Student: This site on an Entamoeba prefoldin subunit combines an exposed strand edge, hydrophobic side chains and charged helices. How can one minibinder satisfy all three?

Target: MEEYQSSVRQYNNVHSRMMTMQKELYRIENVIDELQVQPKEIYVSLGKAFVLSDYETLKKDIKEKRDNLENDIKKLEPMDASLAQKVNDAQERLIKSMKAQQK

Starting binder: GVPWETNDDGNVIIFYKVPGTDMLFIFNLTFDDLRNRDFGLDEIPLSKEQKRAALRALDAVADEVLSQ

Here is the predicted structure of the unmutated complex.
């Protein structure tokens, strides 16, 4: 029972994190789509004032963030799959133990 | 809807394109700013109608973010 519950907690933590990162990636891709057409003027907030910003720097930074997030998600995918298998294995051991008690 | 993302400081970055123009305004707001609806629109170089449209858009983003 404890092994199964612990494996489920581990899986849920990683899987939840990966799903959150995928949502963030979707939002960043929407920003990139918005920036495909270069705006004439870009104003960035600095406290209560606005300052002009450079399009090329902004586009580079957001694409870098997109690439880093994609890489981080790819790193989590094997761990997510491994933890899913760990949950299945722990469940099988629990069911087997419960069947042995019934006999 | 209006694109947004979070930065490393935990602030919300909102990419608002002013309708009918080529102007992009990027708002860097804390969660307290969103909760208080303090968007800094008073000093923005936009018309009254443009500020109303921006307010509606920023309110929608605040609702979305704060519901997360």
């Amino acid at each position: 029972m404890e092994e199964y519950q612990s494996s489920v907690r581990q899986y849920n933590n990683v899987h939840s994190r990966m799903m959150t990162m995928q949502k963030e990636l979707y939002r960043i891709e929407n920003v990139i789509d918005e920036l495909q057409v270069q705006p004439k003027e870009i104003y960035v907030s600095l406290g209560k004032a606005f300052v002009l910003s450079d399009y090329e720097t902004l586009k580079k930074d957001i694409k870098e963030k997109r690439d880093n997030l994609e890489n981080d998600i790819k790193k989590l995918e094997p761990m997510d799959a491994s933890l899913a298998q760990k949950v299945n294995d722990a469940q099988e051991r629990l069911i087997k133990s419960m069947k042995a008690q019934q006999k | 809807g209006v694109p947004w993302e979070t930065n490393d400081d935990g602030n919300v970055i909102i990419f608002y394109k002013v309708p009918g123009t080529d102007m992009l305004f990027i708002f860097n707001l804390t969660f307290d700013d969103l909760r208080n609806r303090d968007f800094g629109l008073d000093e923005i170089p936009l018309s009254k109608e443009q500020k109303r449209a921006a307010l509606r858009a920023l309110d929608a983003v605040a609702d979305e973010v704060l519901s997360q």

Tutor: The starting design, our first incumbent, pairs its third strand with that edge, while its first two strands meet the helices. All structures here are computed, and each effect comes from comparing predicted interfaces rather than from measurement.

Student: True or false: the variant with arginine in place of the binder's Leu24 is predicted to bind less tightly than the incumbent.

Tutor: True, predicted binding weakens. This third-strand leucine rests against target Pro39 and Ile42, its backbone pairing with Glu41 and Tyr43. Arginine yields no reliable bound structure, perhaps because charge suits that nonpolar spot poorly.

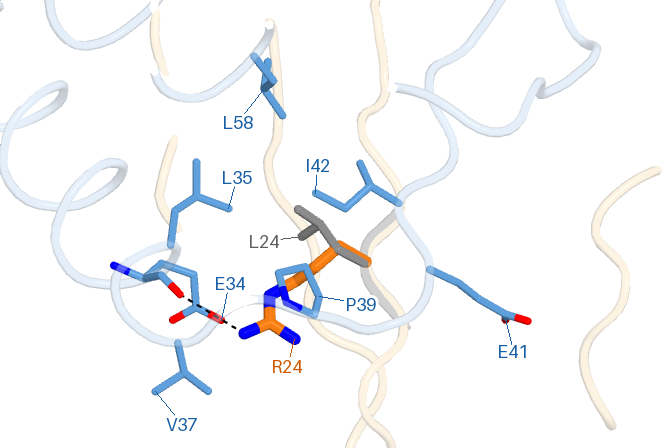
Arginine (orange) in place of Leu24 (gray), with target residues including Pro39 and Ile42 in blue. In every panel, a dashed line is a polar contact in that particular model; a bond that most other predictions lack is treated as absent in the text.

Student: True or false: asparagine in place of Trp4 strengthens predicted binding.

Tutor: False; it is essentially unchanged. The first-strand tryptophan lies against target Arg27, whereas asparagine hydrogen-bonds to it, possibly an even trade. Binder Ile26 also loses one backbone hydrogen bond to target Ser45.

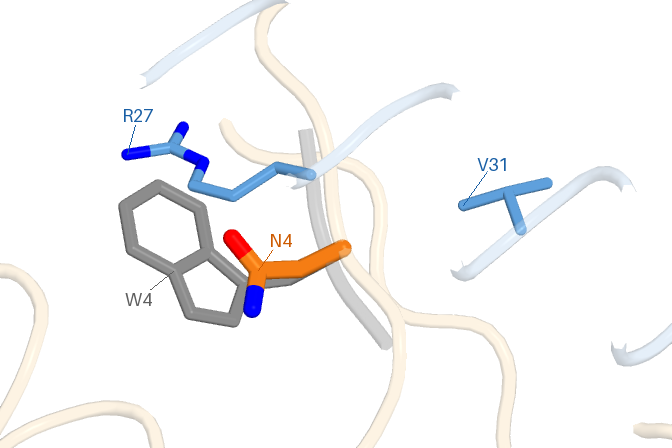
Asparagine in place of Trp4, near target Arg27 and Val31.

Student: Is it true that lysines in place of Leu24 and Phe25 would leave predicted binding unaffected?

Tutor: No, it would drop, and the binder's placement becomes uncertain. Phe25 normally touches target Tyr43 and Phe50, so two hydrophobic contact residues become charged together, and neither can be blamed alone.

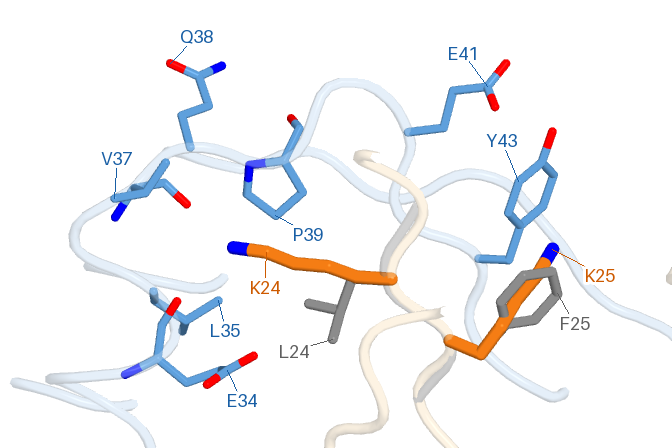
Lysines in place of Leu24 and Phe25, overlaid on the incumbent's pose near target Pro39 and Tyr43.

Student: True or false: with methionine in place of Phe25 and valine in place of Glu43, modelled binding is weaker.

Tutor: True, it weakens, with no dependable pose to inspect. The binder loses the ring facing target Tyr43 and Phe50, plus a loop carboxylate that grazes target Lys48. Either could matter.

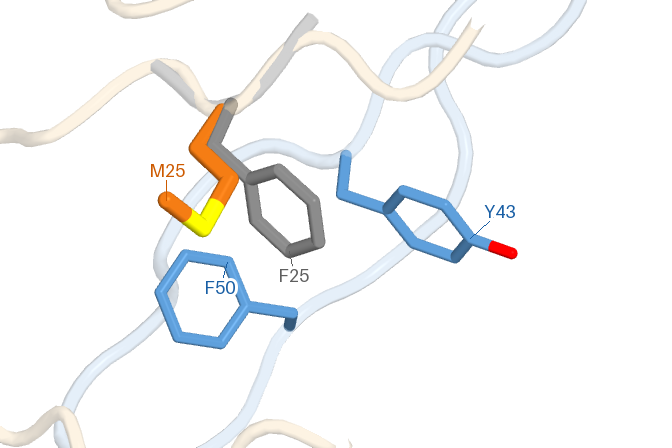
Methionine in place of Phe25, overlaid on the incumbent's pose beside target Tyr43 and Phe50.

Student: True or false: alanine in place of Ile26 improves computed binding.

Tutor: False; it stays about level. Isoleucine contacts target Ile42, Val44 and Leu58; alanine reaches only Val44 but keeps the strand pairing. Binder Phe15 now meets target Leu58, and binder Met23 meets target Tyr43, which may compensate.

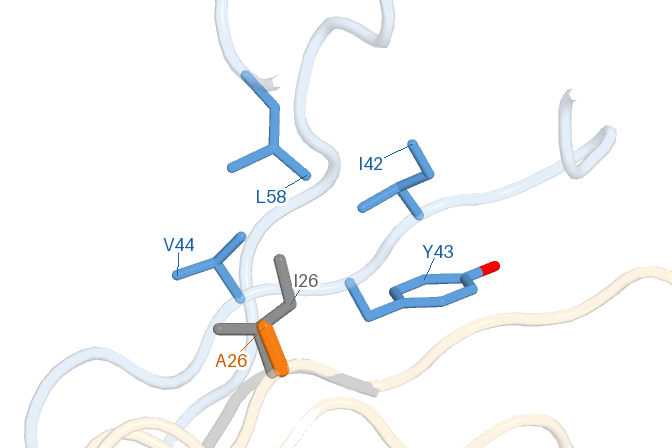
Alanine in place of Ile26, near target Ile42, Val44 and Leu58.

Student: Would tyrosines in place of Leu24 and Phe27 leave predicted binding unaffected?

Tutor: No, it would fall, and no convincing complex emerges. A ring might crowd leucine's niche by target Pro39, or a hydroxyl might disturb where binder Phe27 meets target Phe50.

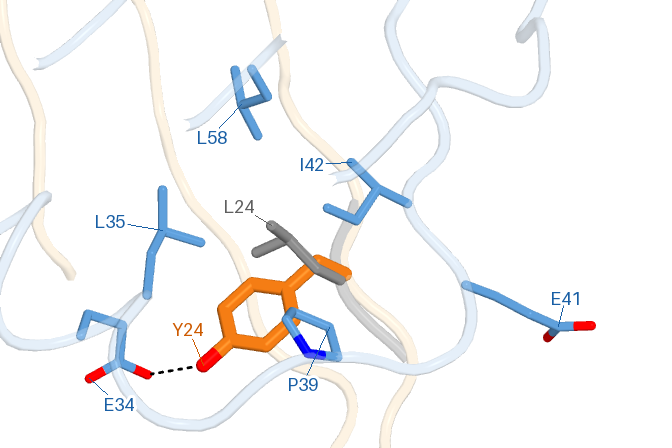
Tyrosine in place of Leu24, near target Pro39 and Ile42.

Student: True or false: the variant with leucine in place of Phe15 is expected to bind less tightly.

Tutor: True, it is. This second-strand ring leans on target Val31. Leucine is also hydrophobic but may lack the reach or flat shape, though its contacts cannot be reliably placed.

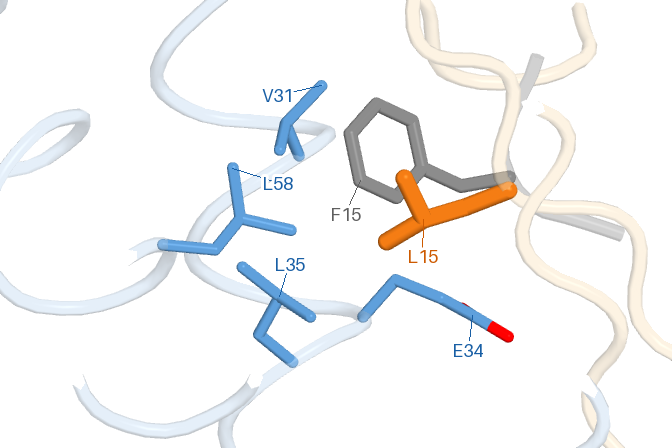
Leucine in place of Phe15, near target Val31 and Leu35.

Student: True or false: alanine in place of Phe25 strengthens modelled binding.

Tutor: False; it weakens, leaving the pose unresolved. A methyl group probably cannot cover target Tyr43 and Phe50 as the ring does.

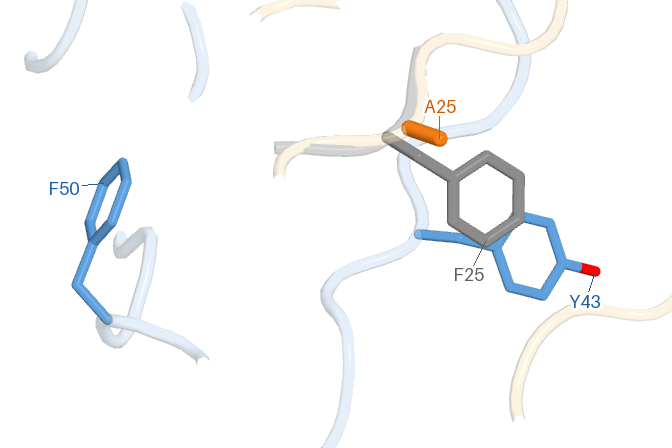
Alanine in place of Phe25, beside target Tyr43 and Phe50.

Student: Is it true that tyrosine in place of Ile26 would leave computed binding unchanged?

Tutor: No, it would decline, without a trustworthy pose. Since alanine is tolerated, the space by target Ile42, Val44 and Leu58 may accept shrinkage more readily than a bulky, polar-tipped ring.

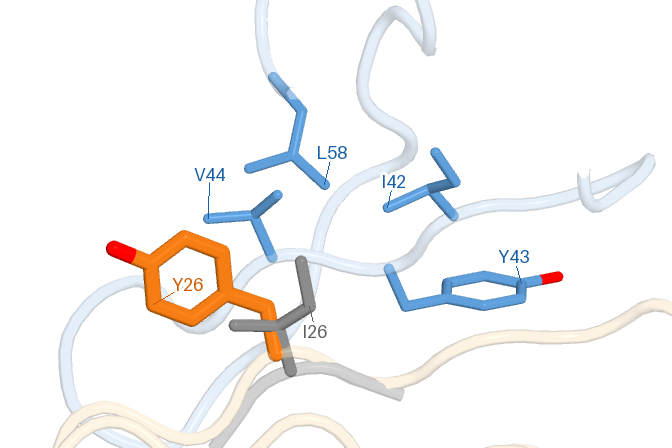
Tyrosine in place of Ile26, near target Ile42, Val44 and Leu58.

Student: True or false: with serine in place of Asp22, predicted binding is weaker.

Tutor: False; it is tighter, and this variant becomes the incumbent. Both loop residues touch target Lys40 and form backbone hydrogen bonds with Lys40 and Glu41, so the contacts do not explain the gain.

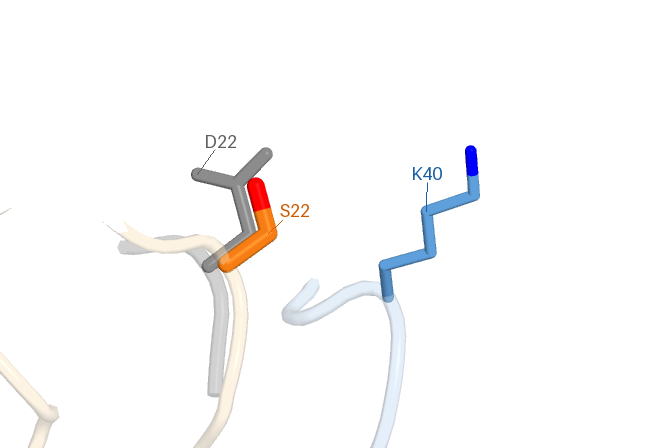
Serine in place of Asp22, beside target Lys40.

Student: Keeping Ser22, true or false: tyrosine in place of Phe25 improves expected binding.

Tutor: False; it gets weaker. The ring still meets target Tyr43 and Phe50, although binder Glu5 loses contact with target Ile62. The hydroxyl may be costly to accommodate on this aromatic patch.

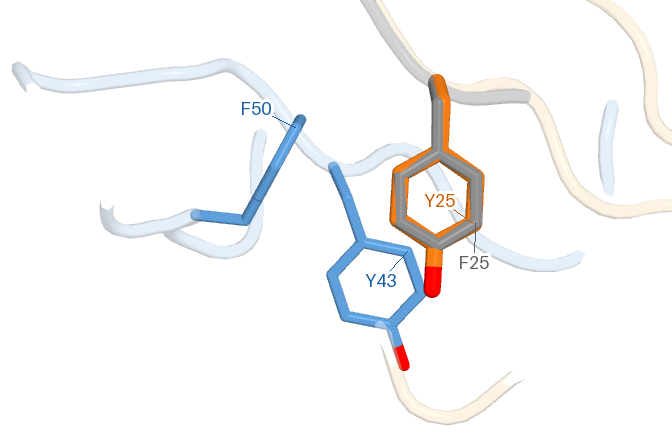
Tyrosine in place of Phe25, beside target Tyr43 and Phe50.

Student: Would serine in place of Leu24 leave modelled binding unaffected?

Tutor: No, it would drop sharply, with no credible bound arrangement. Small, polar serine presumably cannot replace leucine's packing against target Pro39 and Ile42.

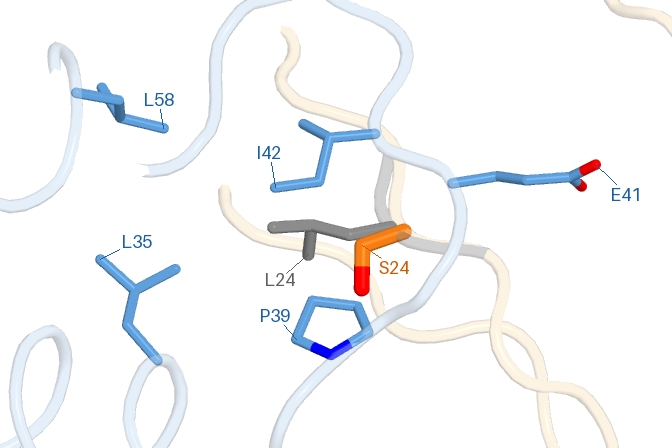
Serine in place of Leu24, near target Pro39 and Ile42.

Student: True or false: the variant with arginine in place of Lys17 is predicted to bind less tightly.

Tutor: False; predicted binding tightens, and Arg17 joins Ser22 in the incumbent. The second-strand lysine forms a salt bridge with target Glu34 and hydrogen-bonds to its backbone. Arginine keeps both bonds and adds one to the backbone of target Val37, plausibly because its guanidinium group spreads donors more widely.

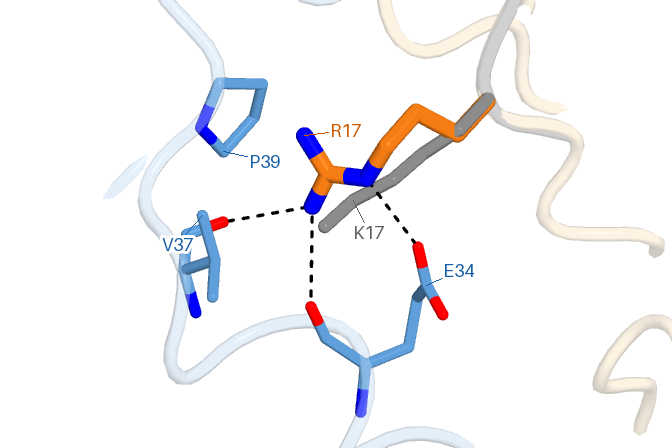
Arginine in place of Lys17, near target Glu34 and Val37.

Student: True or false: tyrosine in place of Leu24, with tryptophan in place of Ile44, strengthens computed binding.

Tutor: False; it is far weaker, and the pose is uncertain. Both mutations add bulk, one by target Pro39 and Ile42, the other where a binder loop meets target Phe50. Crowding at either is possible.

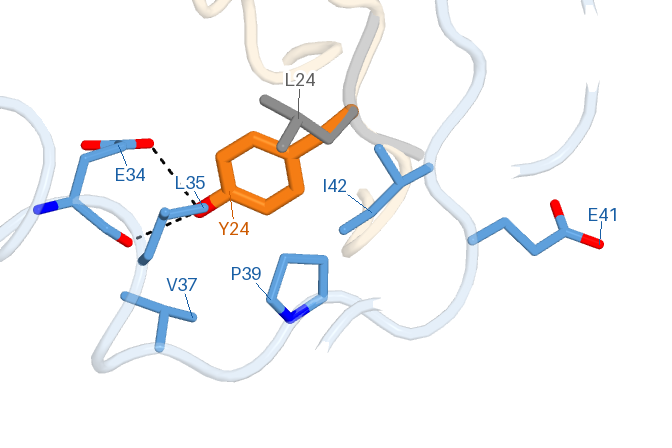
Tyrosine in place of Leu24, near target Val37, Pro39 and Ile42.

Student: Is it true that aspartate in place of Glu43 would leave predicted binding unaffected?

Tutor: Yes, essentially, so the incumbent stands. Both loop residues carry the same charge and only brush target Lys48.

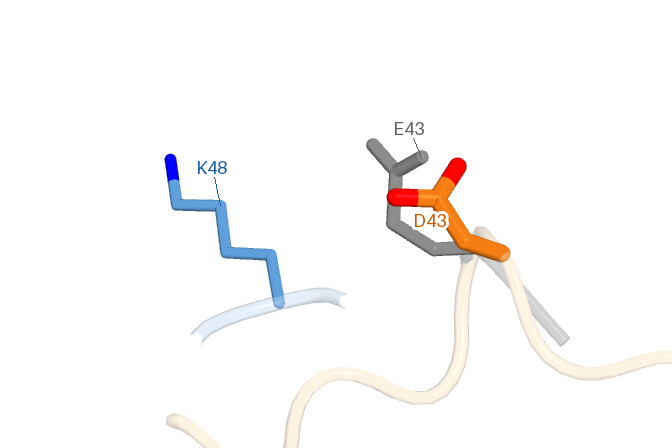
Aspartate in place of Glu43, near target Lys48.

Student: True or false: with tyrosines in place of Glu5 and Thr6, modelled binding is weaker.

Tutor: False; it is tighter, and both first-strand mutations enter the incumbent. Position 5 trades a salt bridge with target Lys65 and contact with Ile62 for packing against Ile28 and Lys65. Position 6 shifts its backbone hydrogen bond from target Lys65 to Glu24, and lies against Glu24 and Arg27. Binder Asp8 takes over the salt bridge, and binder Phe15 reaches target Leu35. Broader coverage of the helices probably helps, but neither tyrosine earns the credit alone.

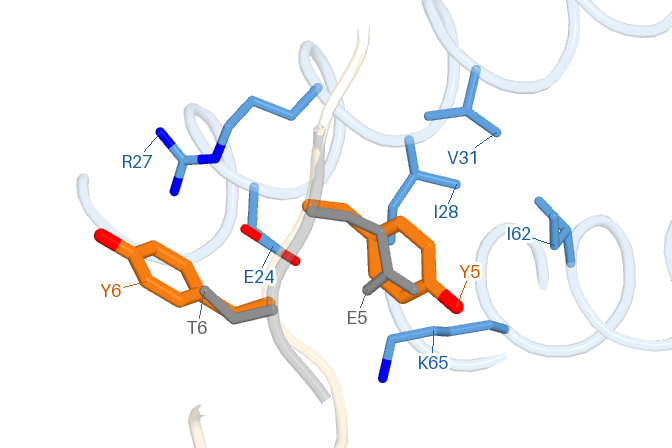
Tyrosines in place of Glu5 and Thr6, near target Glu24, Arg27, Ile28 and Lys65.

Student: True or false: isoleucine in place of Tyr6, with leucine in place of Phe25, improves predicted binding.

Tutor: False; it weakens. Ile6 keeps the backbone bond but loses the packing against target Glu24 and Arg27, while Leu25 touches target Tyr43 but not Phe50. Binder Phe15 leaves target Leu35, and new packing by binder Arg17 against target Glu34 and Val37 apparently cannot compensate.

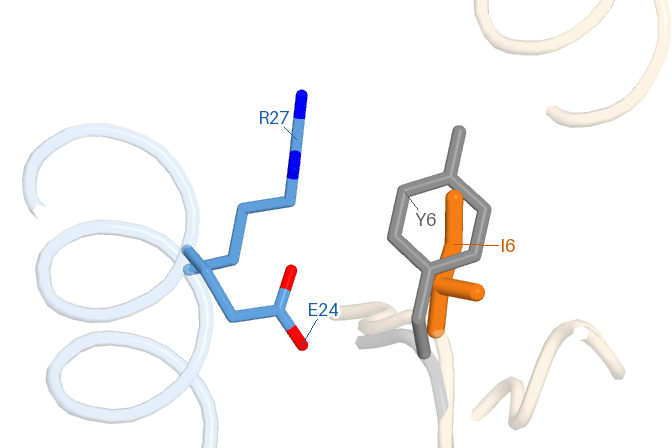
Isoleucine in place of Tyr6, near target Glu24 and Arg27.

Student: Would threonine in place of Tyr5 and proline in place of Arg17 leave computed binding unaffected?

Tutor: No, it would fall steeply. Threonine hydrogen-bonds to target Glu24 instead of covering Ile28 and Lys65. Proline touches target Glu34 without any of arginine's polar bonds, and may distort its own strand. Binder Tyr6 gains a backbone bond to target Lys65, but binder Asp8 loses its salt bridge, and binder Phe15 loses target Leu35 and Leu58. The two mutations' shares cannot be separated.

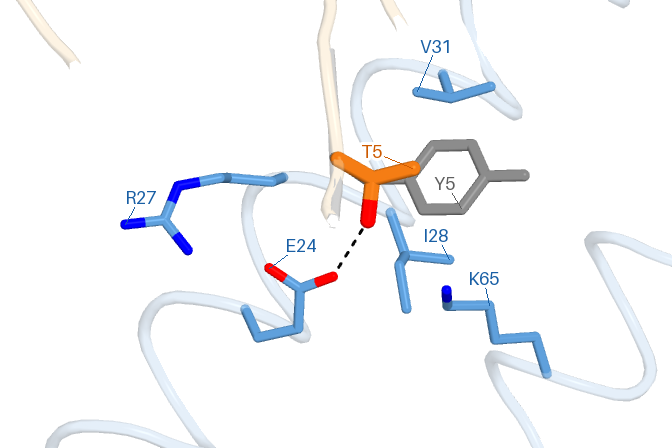
Threonine in place of Tyr5, near target Glu24, Ile28 and Lys65.

Student: Which design comes out best overall?

Tutor: The one carrying Tyr5, Tyr6, Arg17 and Ser22, which has a confidently modelled interface and is predicted to bind far better than the start.

Its sequence: GVPWYYNDDGNVIIFYRVPGTSMLFIFNLTFDDLRNRDFGLDEIPLSKEQKRAALRALDAVADEVLSQ

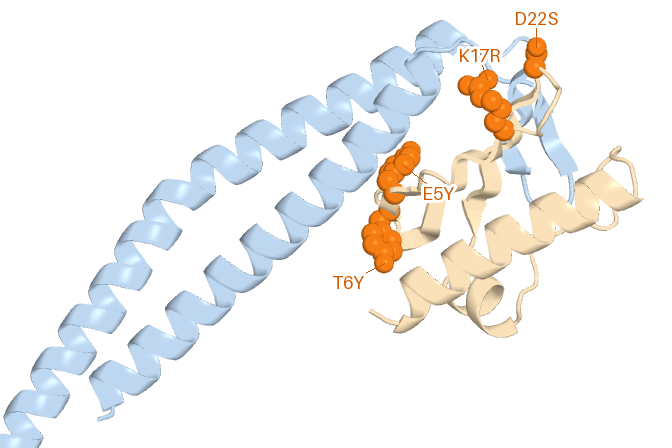
The final complex, with the target pale blue, the binder pale orange and side chains differing from the start as orange spheres.

Student: So what does this target want from a binder?

Tutor: The predictions favor a strand paired with the target's edge, with leucine at binder position 24 against target Pro39 and Ile42, and phenylalanine at 25 across target Tyr43 and Phe50. Serine is preferred to aspartate at binder position 22. Toward the helices, they favor phenylalanine at 15, arginine at 17 to engage target Glu34 and nearby backbone, and tyrosines together at 5 and 6.

Binder positions 4, 26 and 43 tolerate asparagine, alanine and aspartate respectively. The predictions argue against charged or polar residues at 24, shrinking or hydroxylating the ring at 25, tyrosine at 26 and, less certainly, proline at 17.